Mutating a nanobody against an alpha-L-arabinofuranosidase C-terminal domain-containing protein

The target, from the Alteriqipengyuania lutimaris protein of that name, has the sequence: MPLVDVSVARGEDGKLIVSLINLSPDTSARVTTNLEGTASGRIITGPELDTHNTFDNPERITPAPYTARSRGGELVFDLPAKSLVVVTID

The starting binder is a nanobody (VHH) of 118 residues: QVQLVESGGGLVQPGGSLRLSCVASGFTSNDDTVNWFRQAPGKEREFVAGVDLRFNFFYYADSVKGRFTVSRDDAKNTVYLQMNSLKPEDTGVYYCKRDLRRTGEVLWGQGTQVTVSS

A model of the two together, with the target as the first chain:
Amino acid sequence: MPLVDVSVARGEDGKLIVSLINLSPDTSARVTTNLEGTASGRIITGPELDTHNTFDNPERITPAPYTARSRGGELVFDLPAKSLVVVTID
Amino acid sequence: QVQLVESGGGLVQPGGSLRLSCVASGFTSNDDTVNWFRQAPGKEREFVAGVDLRFNFFYYADSVKGRFTVSRDDAKNTVYLQMNSLKPEDTGVYYCKRDLRRTGEVLWGQGTQVTVSS
């Protein structure tokens, strides 16, 4: 199974939704796109899926805010190890 | 039934170029996602680059940005990976994966070998 993958869909408002997954246990990944603008949405990381959220925090899975910015006219996504990013492009 | 076939691999010197093709046979639509992956011996399959055909949206792993370019020819049902400034680290079997939007089906090609030797 690939460690990093990318998929794209269209939301109900017609905006692009980009999903990026990094299954690497210890290595971050960077994905550069041909898109401009602002990406905003949610990130789920491996630590939030693991035991420390199970016992100390009753919310077992808590997505966090995620944004990405253009660099040189291209949107760039930094994906921590064991993460799923889902963003909408404005 | 849709099948994917990669071609264009080979042996090149560092700094050389290759153009890979991912040809779909059978019915496809121009709203699929097509991603390229590579696998070096003893390593996990690594994402390289891809395209969402519906929105003409291209994306690249940082390790290949500026050296590799994805393009498409819809009349031939083909997605290309142009690989320039090749390095020994680019050696591996290159696979294309196509996510069929109409059916949700995921297809893999059999792969094409790229060898960059000093």
């Amino acid at each position: 199974m690939p460690l990093v993958d990318v998929s794209v869909a269209r939301g109900e408002d017609g905006k692009l939704i980009v999903s990026l997954i990094n299954l690497s246990p210890d290595t971050s990944a960077r994905v550069t796109t041909n898109l401009e603008g602002t990406a905003s949405g949610r990130i789920i990381t491996g630590p939030e899926l693991d035991t420390h959220n199970t016992f100390d925090n009753p919310e077992r899975i808590t997505p966090a805010p995620y944004t990405a910015r253009s660099r040189g006219g291209e949107l760039v996504f930094d994906l921590p190890a064991k993460s799923l990013v889902v963003v909408t492009i404005d | 039934q849709v099948q994917l076939v990669e071609s264009g691999g080979g042996l090149v010197q560092p700094g050389g170029s290759l153009r890979l093709s991912c040809v779909a046979s059978g019915f496809t639509s121009n709203d699929d996602t097509v991603n390229w992956f590579r696998q070096a011996p003893g390593k996990e399959r690594e994402f390289v680059a891809g395209v969402d055909l519906r929105f003409n949206f291209f994306y690249y792993a940082d390790s290949v940005k500026g050296r590799f370019t994805v393009s498409r020819d819809d009349a031939k049902n083909t997605v290309y990976l142009q690989m320039n400034s090749l390095k020994p680290e680019d050696t591996g079997v290159y696979y294309c994966k196509r996510d069929l939007r109409r059916t949700g089906e995921v297809l893999w090609g059999q792969g094409t070998q790229v060898t960059v030797s000093s």

The site consists mainly of two stretches of target strand, Val4 to Arg10 and Arg30 to Thr33, along with Leu16 and loop residues such as Pro2, Leu3, Asn34 and Leu35. It offers valine and leucine side chains, backbone groups available for hydrogen bonding, and charges that include Asp5, Arg10 and Glu74. The starting nanobody meets it largely through its framework and CDR2, the second of its three complementarity-determining loops. Residues are numbered sequentially along each chain, without an antibody numbering scheme.

All structures and binding changes here are computed predictions of how each variant fits the target, and none is measured. Each round mutates the best design so far, called the parent sequence.

Round 1. Asp52Phe, in CDR2, ranks far higher than the starting design. The aspartate touches only target Val8, whereas the phenyl ring reaches Val8, Arg10 and Leu16. The likely benefit is that a large nonpolar group replaces a charge against a mostly hydrophobic patch. The surroundings adjust too: binder Asp31 gains a salt bridge to target Arg10 and the backbone of binder Asn56 gains a hydrogen bond to target Asn34, while binder Arg101 loses its bond to the target's Val8 backbone. Phe52 is carried forward.

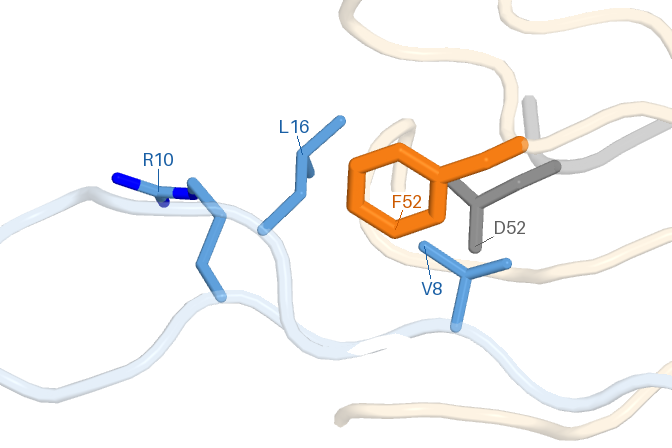
Asp52Phe, with the old side chain in gray, the new one in orange, and target Val8, Arg10 and Leu16 in blue. Here and below, any dashes link polar atoms that lie close in one sampled model; a bond that most other predictions lack is treated as absent in the text.

Round 2. Tyr59Phe, in CDR2, leaves predicted affinity about the same. Without its hydroxyl, the ring still rests on target Val6 and Thr33 and also reaches Val8. Elsewhere, binder Asp99 gains a hydrogen bond to target Ser7, but binder Phe57 loses touch with target Val8, Val18 and Thr33. The hydroxyl appears dispensable, and the rearrangement brings no net benefit. The parent sequence keeps Tyr59.

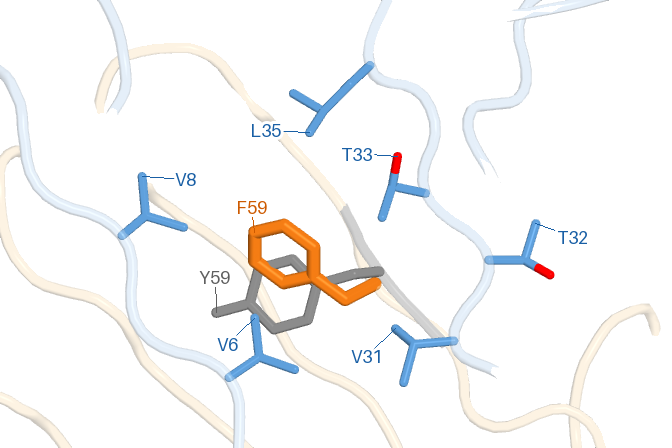
Tyr59Phe among target Val6, Val8, Val31, Thr32, Thr33 and Leu35.

Round 3. With Phe55Arg, also in CDR2, the nanobody is predicted to bind better. The phenylalanine lies against target Arg10 and Leu16. Arginine keeps the Leu16 contact and donates a hydrogen bond to the backbone of target Gly14, while binder Phe57 picks up target Ile89. A long side chain with a polar tip may suit this edge of the hydrophobic patch, even with the positive charge of target Arg10 nearby. Arg55 joins the parent sequence.

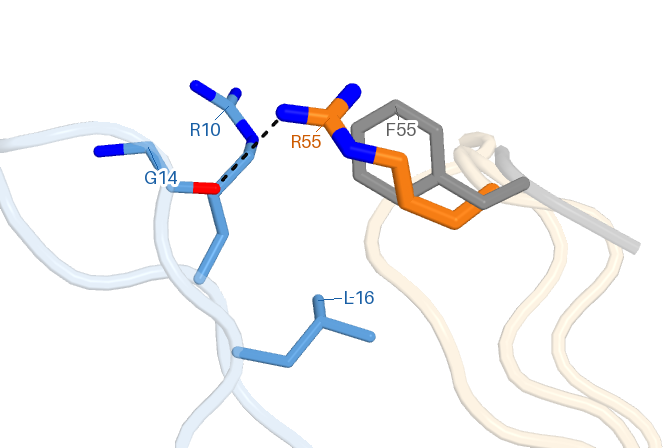
Phe55Arg beside target Arg10, Gly14 and Leu16.

Round 4. Phe58Pro, in CDR2, ranks lower. Phe58 uses its backbone to hydrogen bond with target Asn34, including a link between the two main chains. Proline still touches Asn34 but loses this bonding, and the bond from binder Asn56 to Asn34 goes as well. Proline has no amide hydrogen to donate and restricts backbone shape, which probably disrupts the pairing of the chains. The mutation is dropped.

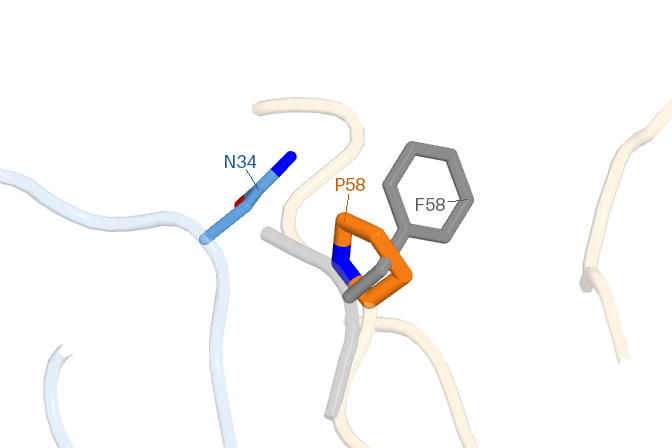
Phe58Pro next to target Asn34.

Round 5. Predicted affinity is lower for Lys97His, in CDR3. The lysine forms a salt bridge with target Asp5, whereas histidine only grazes that residue. Histidine is shorter and mostly uncharged at neutral pH, so it probably lacks both the reach and the charge to pair with the carboxylate. Lys97 stays.

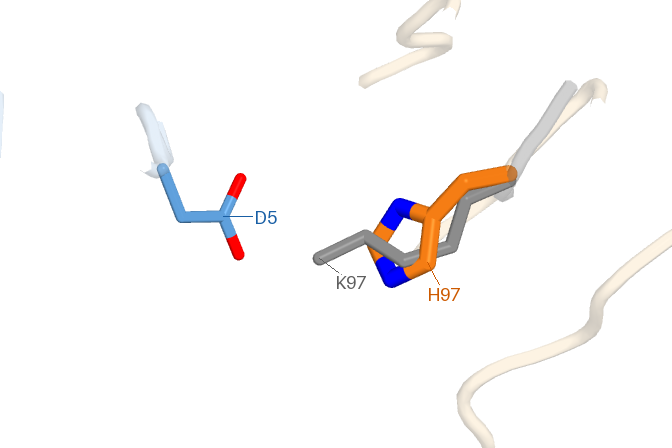
Lys97His and target Asp5.

Round 6. Phe57Pro, in CDR2, ranks about level with the parent sequence. The phenylalanine spreads across target Val8, Leu16, Val18, Thr33, Leu35 and Ile89, and proline retains only Leu35. The contacts alone do not explain why so much can be lost at no cost. Perhaps fitting the bulky ring carries a penalty that offsets its packing. The parent sequence is unchanged.

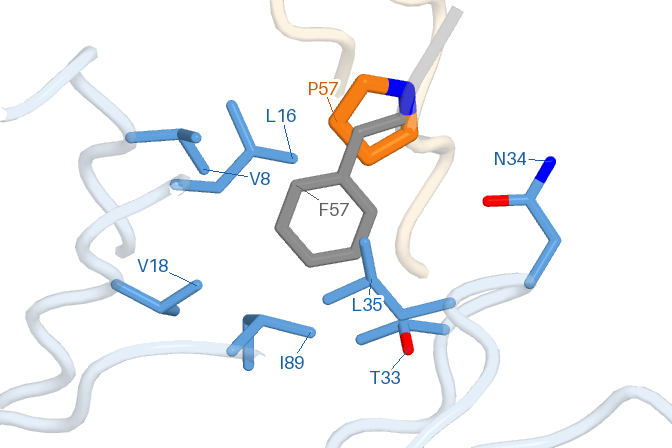
Phe57Pro with target Val8, Leu16, Val18, Thr33, Asn34, Leu35 and Ile89.

Round 7. Asp99Phe, in CDR3, makes no appreciable difference to predicted binding. The aspartate only brushes target Ser7, and the phenylalanine finds no lasting partner. Binder Arg101 gains a hydrogen bond to the backbone of target Val8 and a contact with Ala9, without moving the ranking. The same substitution that helps at position 52 seems idle here, presumably because the ring has no hydrophobic surface to settle on. Asp99 is retained.

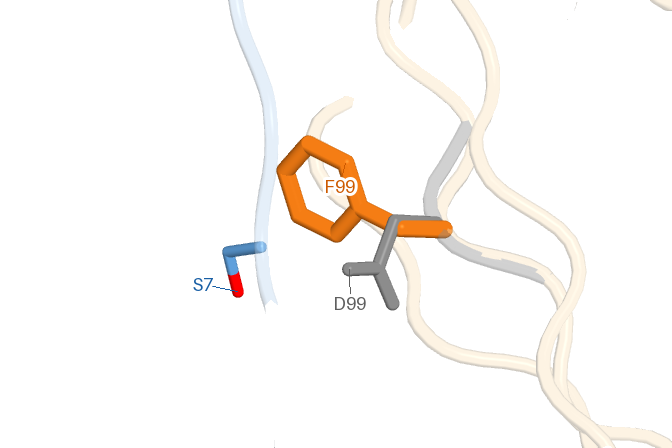
Asp99Phe near target Ser7.

Round 8. Phe52Leu, in CDR2, is predicted to bind far worse. In the current parent sequence the ring spans target Val8 and Leu16. Leucine reaches only Val8, just as the original aspartate does. Read together with round 1, this suggests that being nonpolar is not enough, and that the position needs the size or flat shape to cover both residues. Phe52 remains.

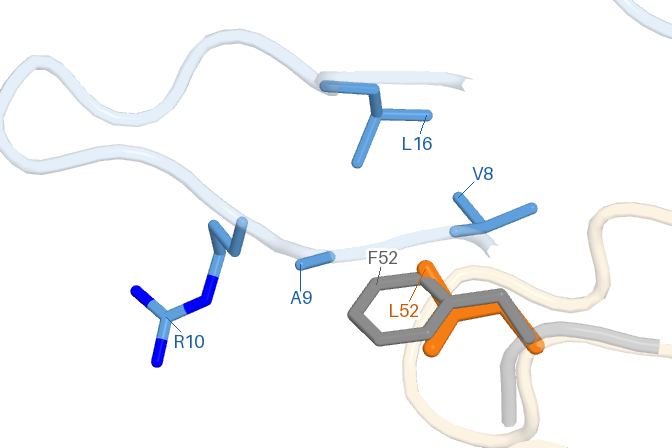
Phe52Leu with target Val8, Ala9, Arg10 and Leu16.

Round 9. Tyr59Pro, in CDR2, ranks below the parent sequence. Tyrosine and proline both touch target Val6 in this comparison, so the contacts offer no explanation. Position 59 does sit between binder Phe58 and Tyr60, whose backbones pair with target Asn34 and Thr32. Since phenylalanine is tolerated here, proline may strain that segment or fill the space less well than an aromatic ring. Tyr59 is kept.

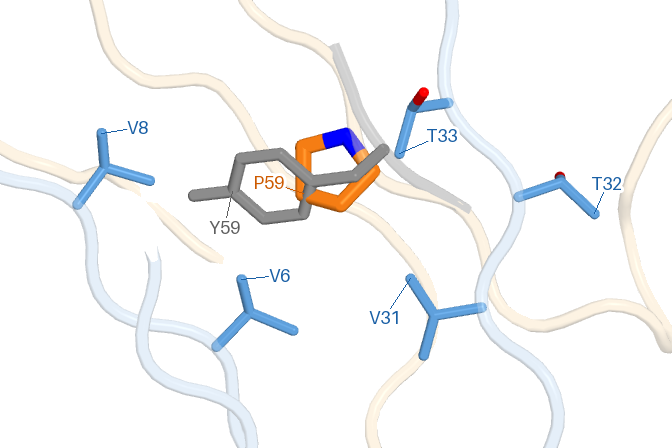
Tyr59Pro among target Val6, Val8, Val31, Thr32 and Thr33.

Round 10. For Phe57Ile, in CDR2, predicted affinity is higher. Isoleucine nestles against target Leu16 and Leu35 and gives up the ring's contacts with Val8, Val18, Thr33 and Ile89, so the extent of contact cannot account for the gain. One reading is that a compact, branched side chain fits the two leucines more comfortably than phenylalanine does. Proline would then shed the bulk too, but cancel the benefit by missing Leu16. Ile57 enters the parent sequence.

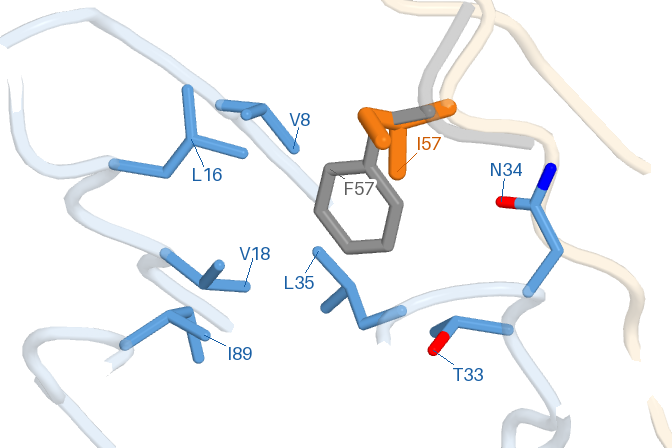
Phe57Ile with target Val8, Leu16, Val18, Thr33, Asn34, Leu35 and Ile89.

Round 11. Phe58Pro, now made alongside Ile57, is predicted to bind worse. As in round 4, proline stays in touch with target Asn34, but the hydrogen bonds to that residue from the binder backbone at positions 56 and 58 disappear. Seeing the same loss with a different neighbor supports the idea that proline itself is the cause. Phe58 stays in place.

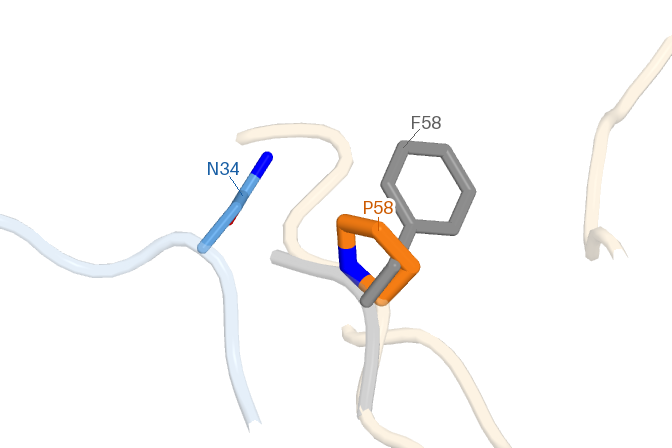
Phe58Pro and target Asn34.

Round 12. Phe58Tyr ranks about the same as the parent sequence. Tyrosine preserves both the backbone hydrogen bonds and the packing with target Asn34, and its hydroxyl finds no new partner. Binder Arg55 loses its bond to target Gly14 but also moves away from the like charge of target Arg10, changes that may offset each other. The mutation is not adopted.

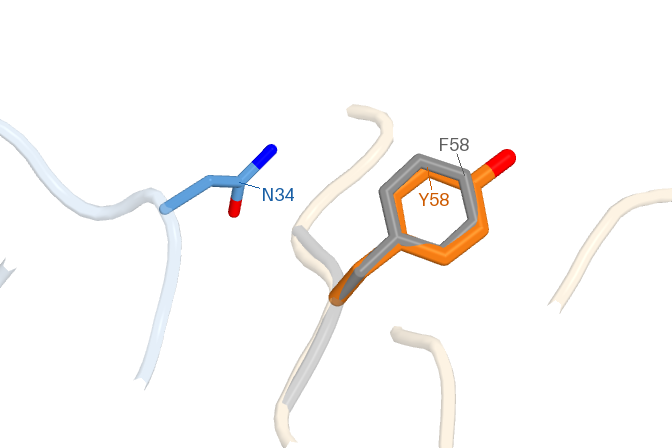
Phe58Tyr beside target Asn34.

Round 13. Predicted affinity holds steady with Phe58Glu. Glutamate gives up the ring's packing against target Asn34 while keeping the backbone hydrogen bonds. Aromatic and acidic residues thus rank alike at this position, and only proline ranks lower, which implies that the main chain does the important work. The parent sequence keeps Phe58.

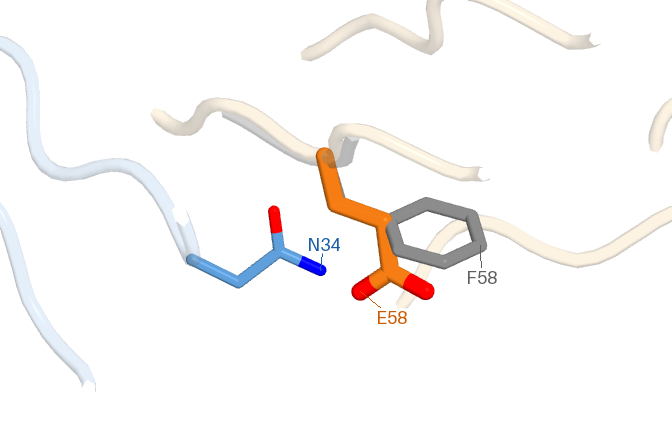
Phe58Glu beside target Asn34.

Round 14. Arg101His, in CDR3, is predicted to bind about as well as the parent sequence. The arginine makes only glancing contact with target Arg10, and histidine has no consistent contact at all. Removing a positive charge near another might seem useful, but this position is probably too peripheral for it to matter. Arg101 is retained.

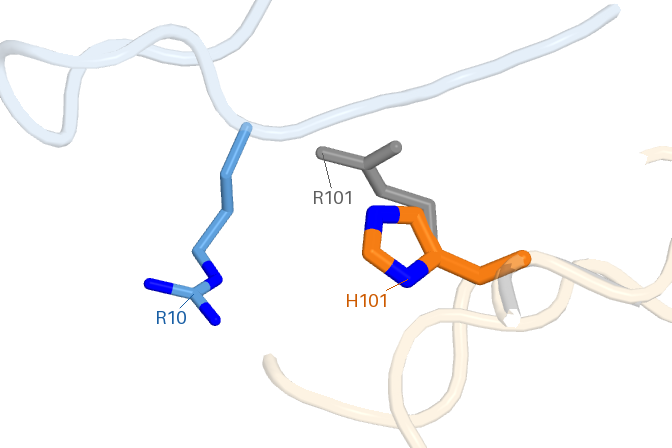
Arg101His near target Arg10.

Round 15. Asn56Leu, in CDR2, leaves the ranking essentially unchanged. The hydrogen bond to target Asn34 comes from the backbone at this position, so leucine makes it just as asparagine does. That likely explains why a polar side chain can be exchanged for a nonpolar one. Binder Arg55 no longer sits close to target Arg10, with no evident benefit. Asn56 stays.

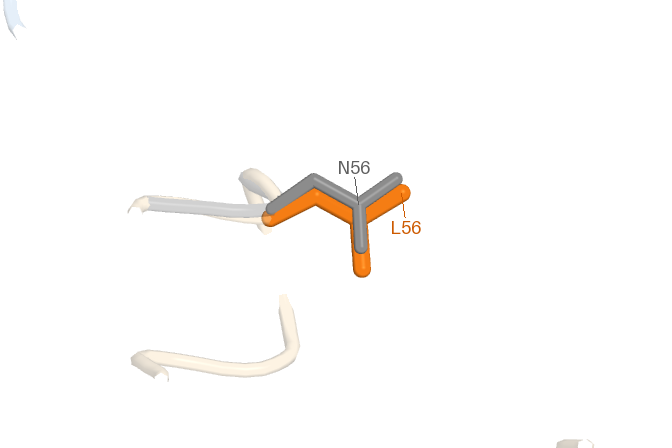
Asn56Leu, with no target residue close enough to be drawn.

Round 16. With Asp99Gln, in CDR3, predicted affinity is about the same. Both side chains merely skim target Ser7. Neither removing the charge here nor adding a ring in round 7 shifts the ranking, so this side chain appears to contribute little. The parent sequence keeps Asp99.

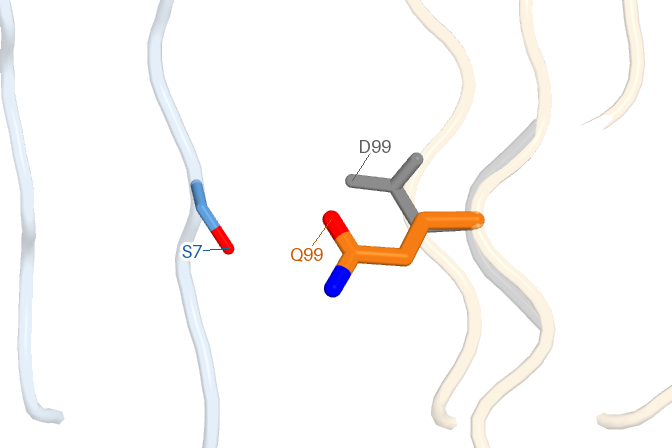
Asp99Gln near target Ser7.

The best design overall is Asp52Phe+Phe55Arg+Phe57Ile. It ranks far higher than the starting nanobody, and its interface is predicted with confidence. Its sequence is: QVQLVESGGGLVQPGGSLRLSCVASGFTSNDDTVNWFRQAPGKEREFVAGVFLRRNIFYYADSVKGRFTVSRDDAKNTVYLQMNSLKPEDTGVYYCKRDLRRTGEVLWGQGTQVTVSS

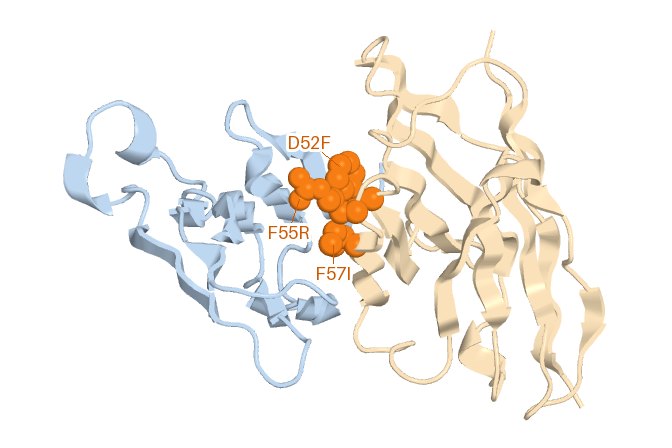
The final complex, with the target in pale blue, the binder in pale orange, and the side chains changed by Asp52Phe+Phe55Arg+Phe57Ile as orange spheres.

Against this target, the predictions favor a CDR2 that fits the hydrophobic surface around target Val8, Leu16 and Leu35. Binder position 52 has the largest effect, and it favors a phenyl ring spanning Val8 and Leu16 over the smaller aspartate or leucine. At binder position 57, the branched isoleucine does better than phenylalanine or proline. At position 55, beside the patch, arginine is preferred to phenylalanine and can reach the backbone of target Gly14.

The predictions also favor keeping the polar anchors: the salt bridge from binder Lys97 to target Asp5, and the backbone pairing of binder position 58 with target Asn34. In the modelled complex that pairing continues through binder Tyr60 and Asp62 to target Thr32 and Arg30, while binder Phe37 and Phe47 cover target Pro2, Val4, Val6 and Val31, although no round tests these framework residues. Binder position 59 accepts either tyrosine or phenylalanine. The changes to avoid are proline at 58 or 59, histidine at 97 and loss of the ring at 52, while the side chains tried at 56, 99 and 101 make little predicted difference.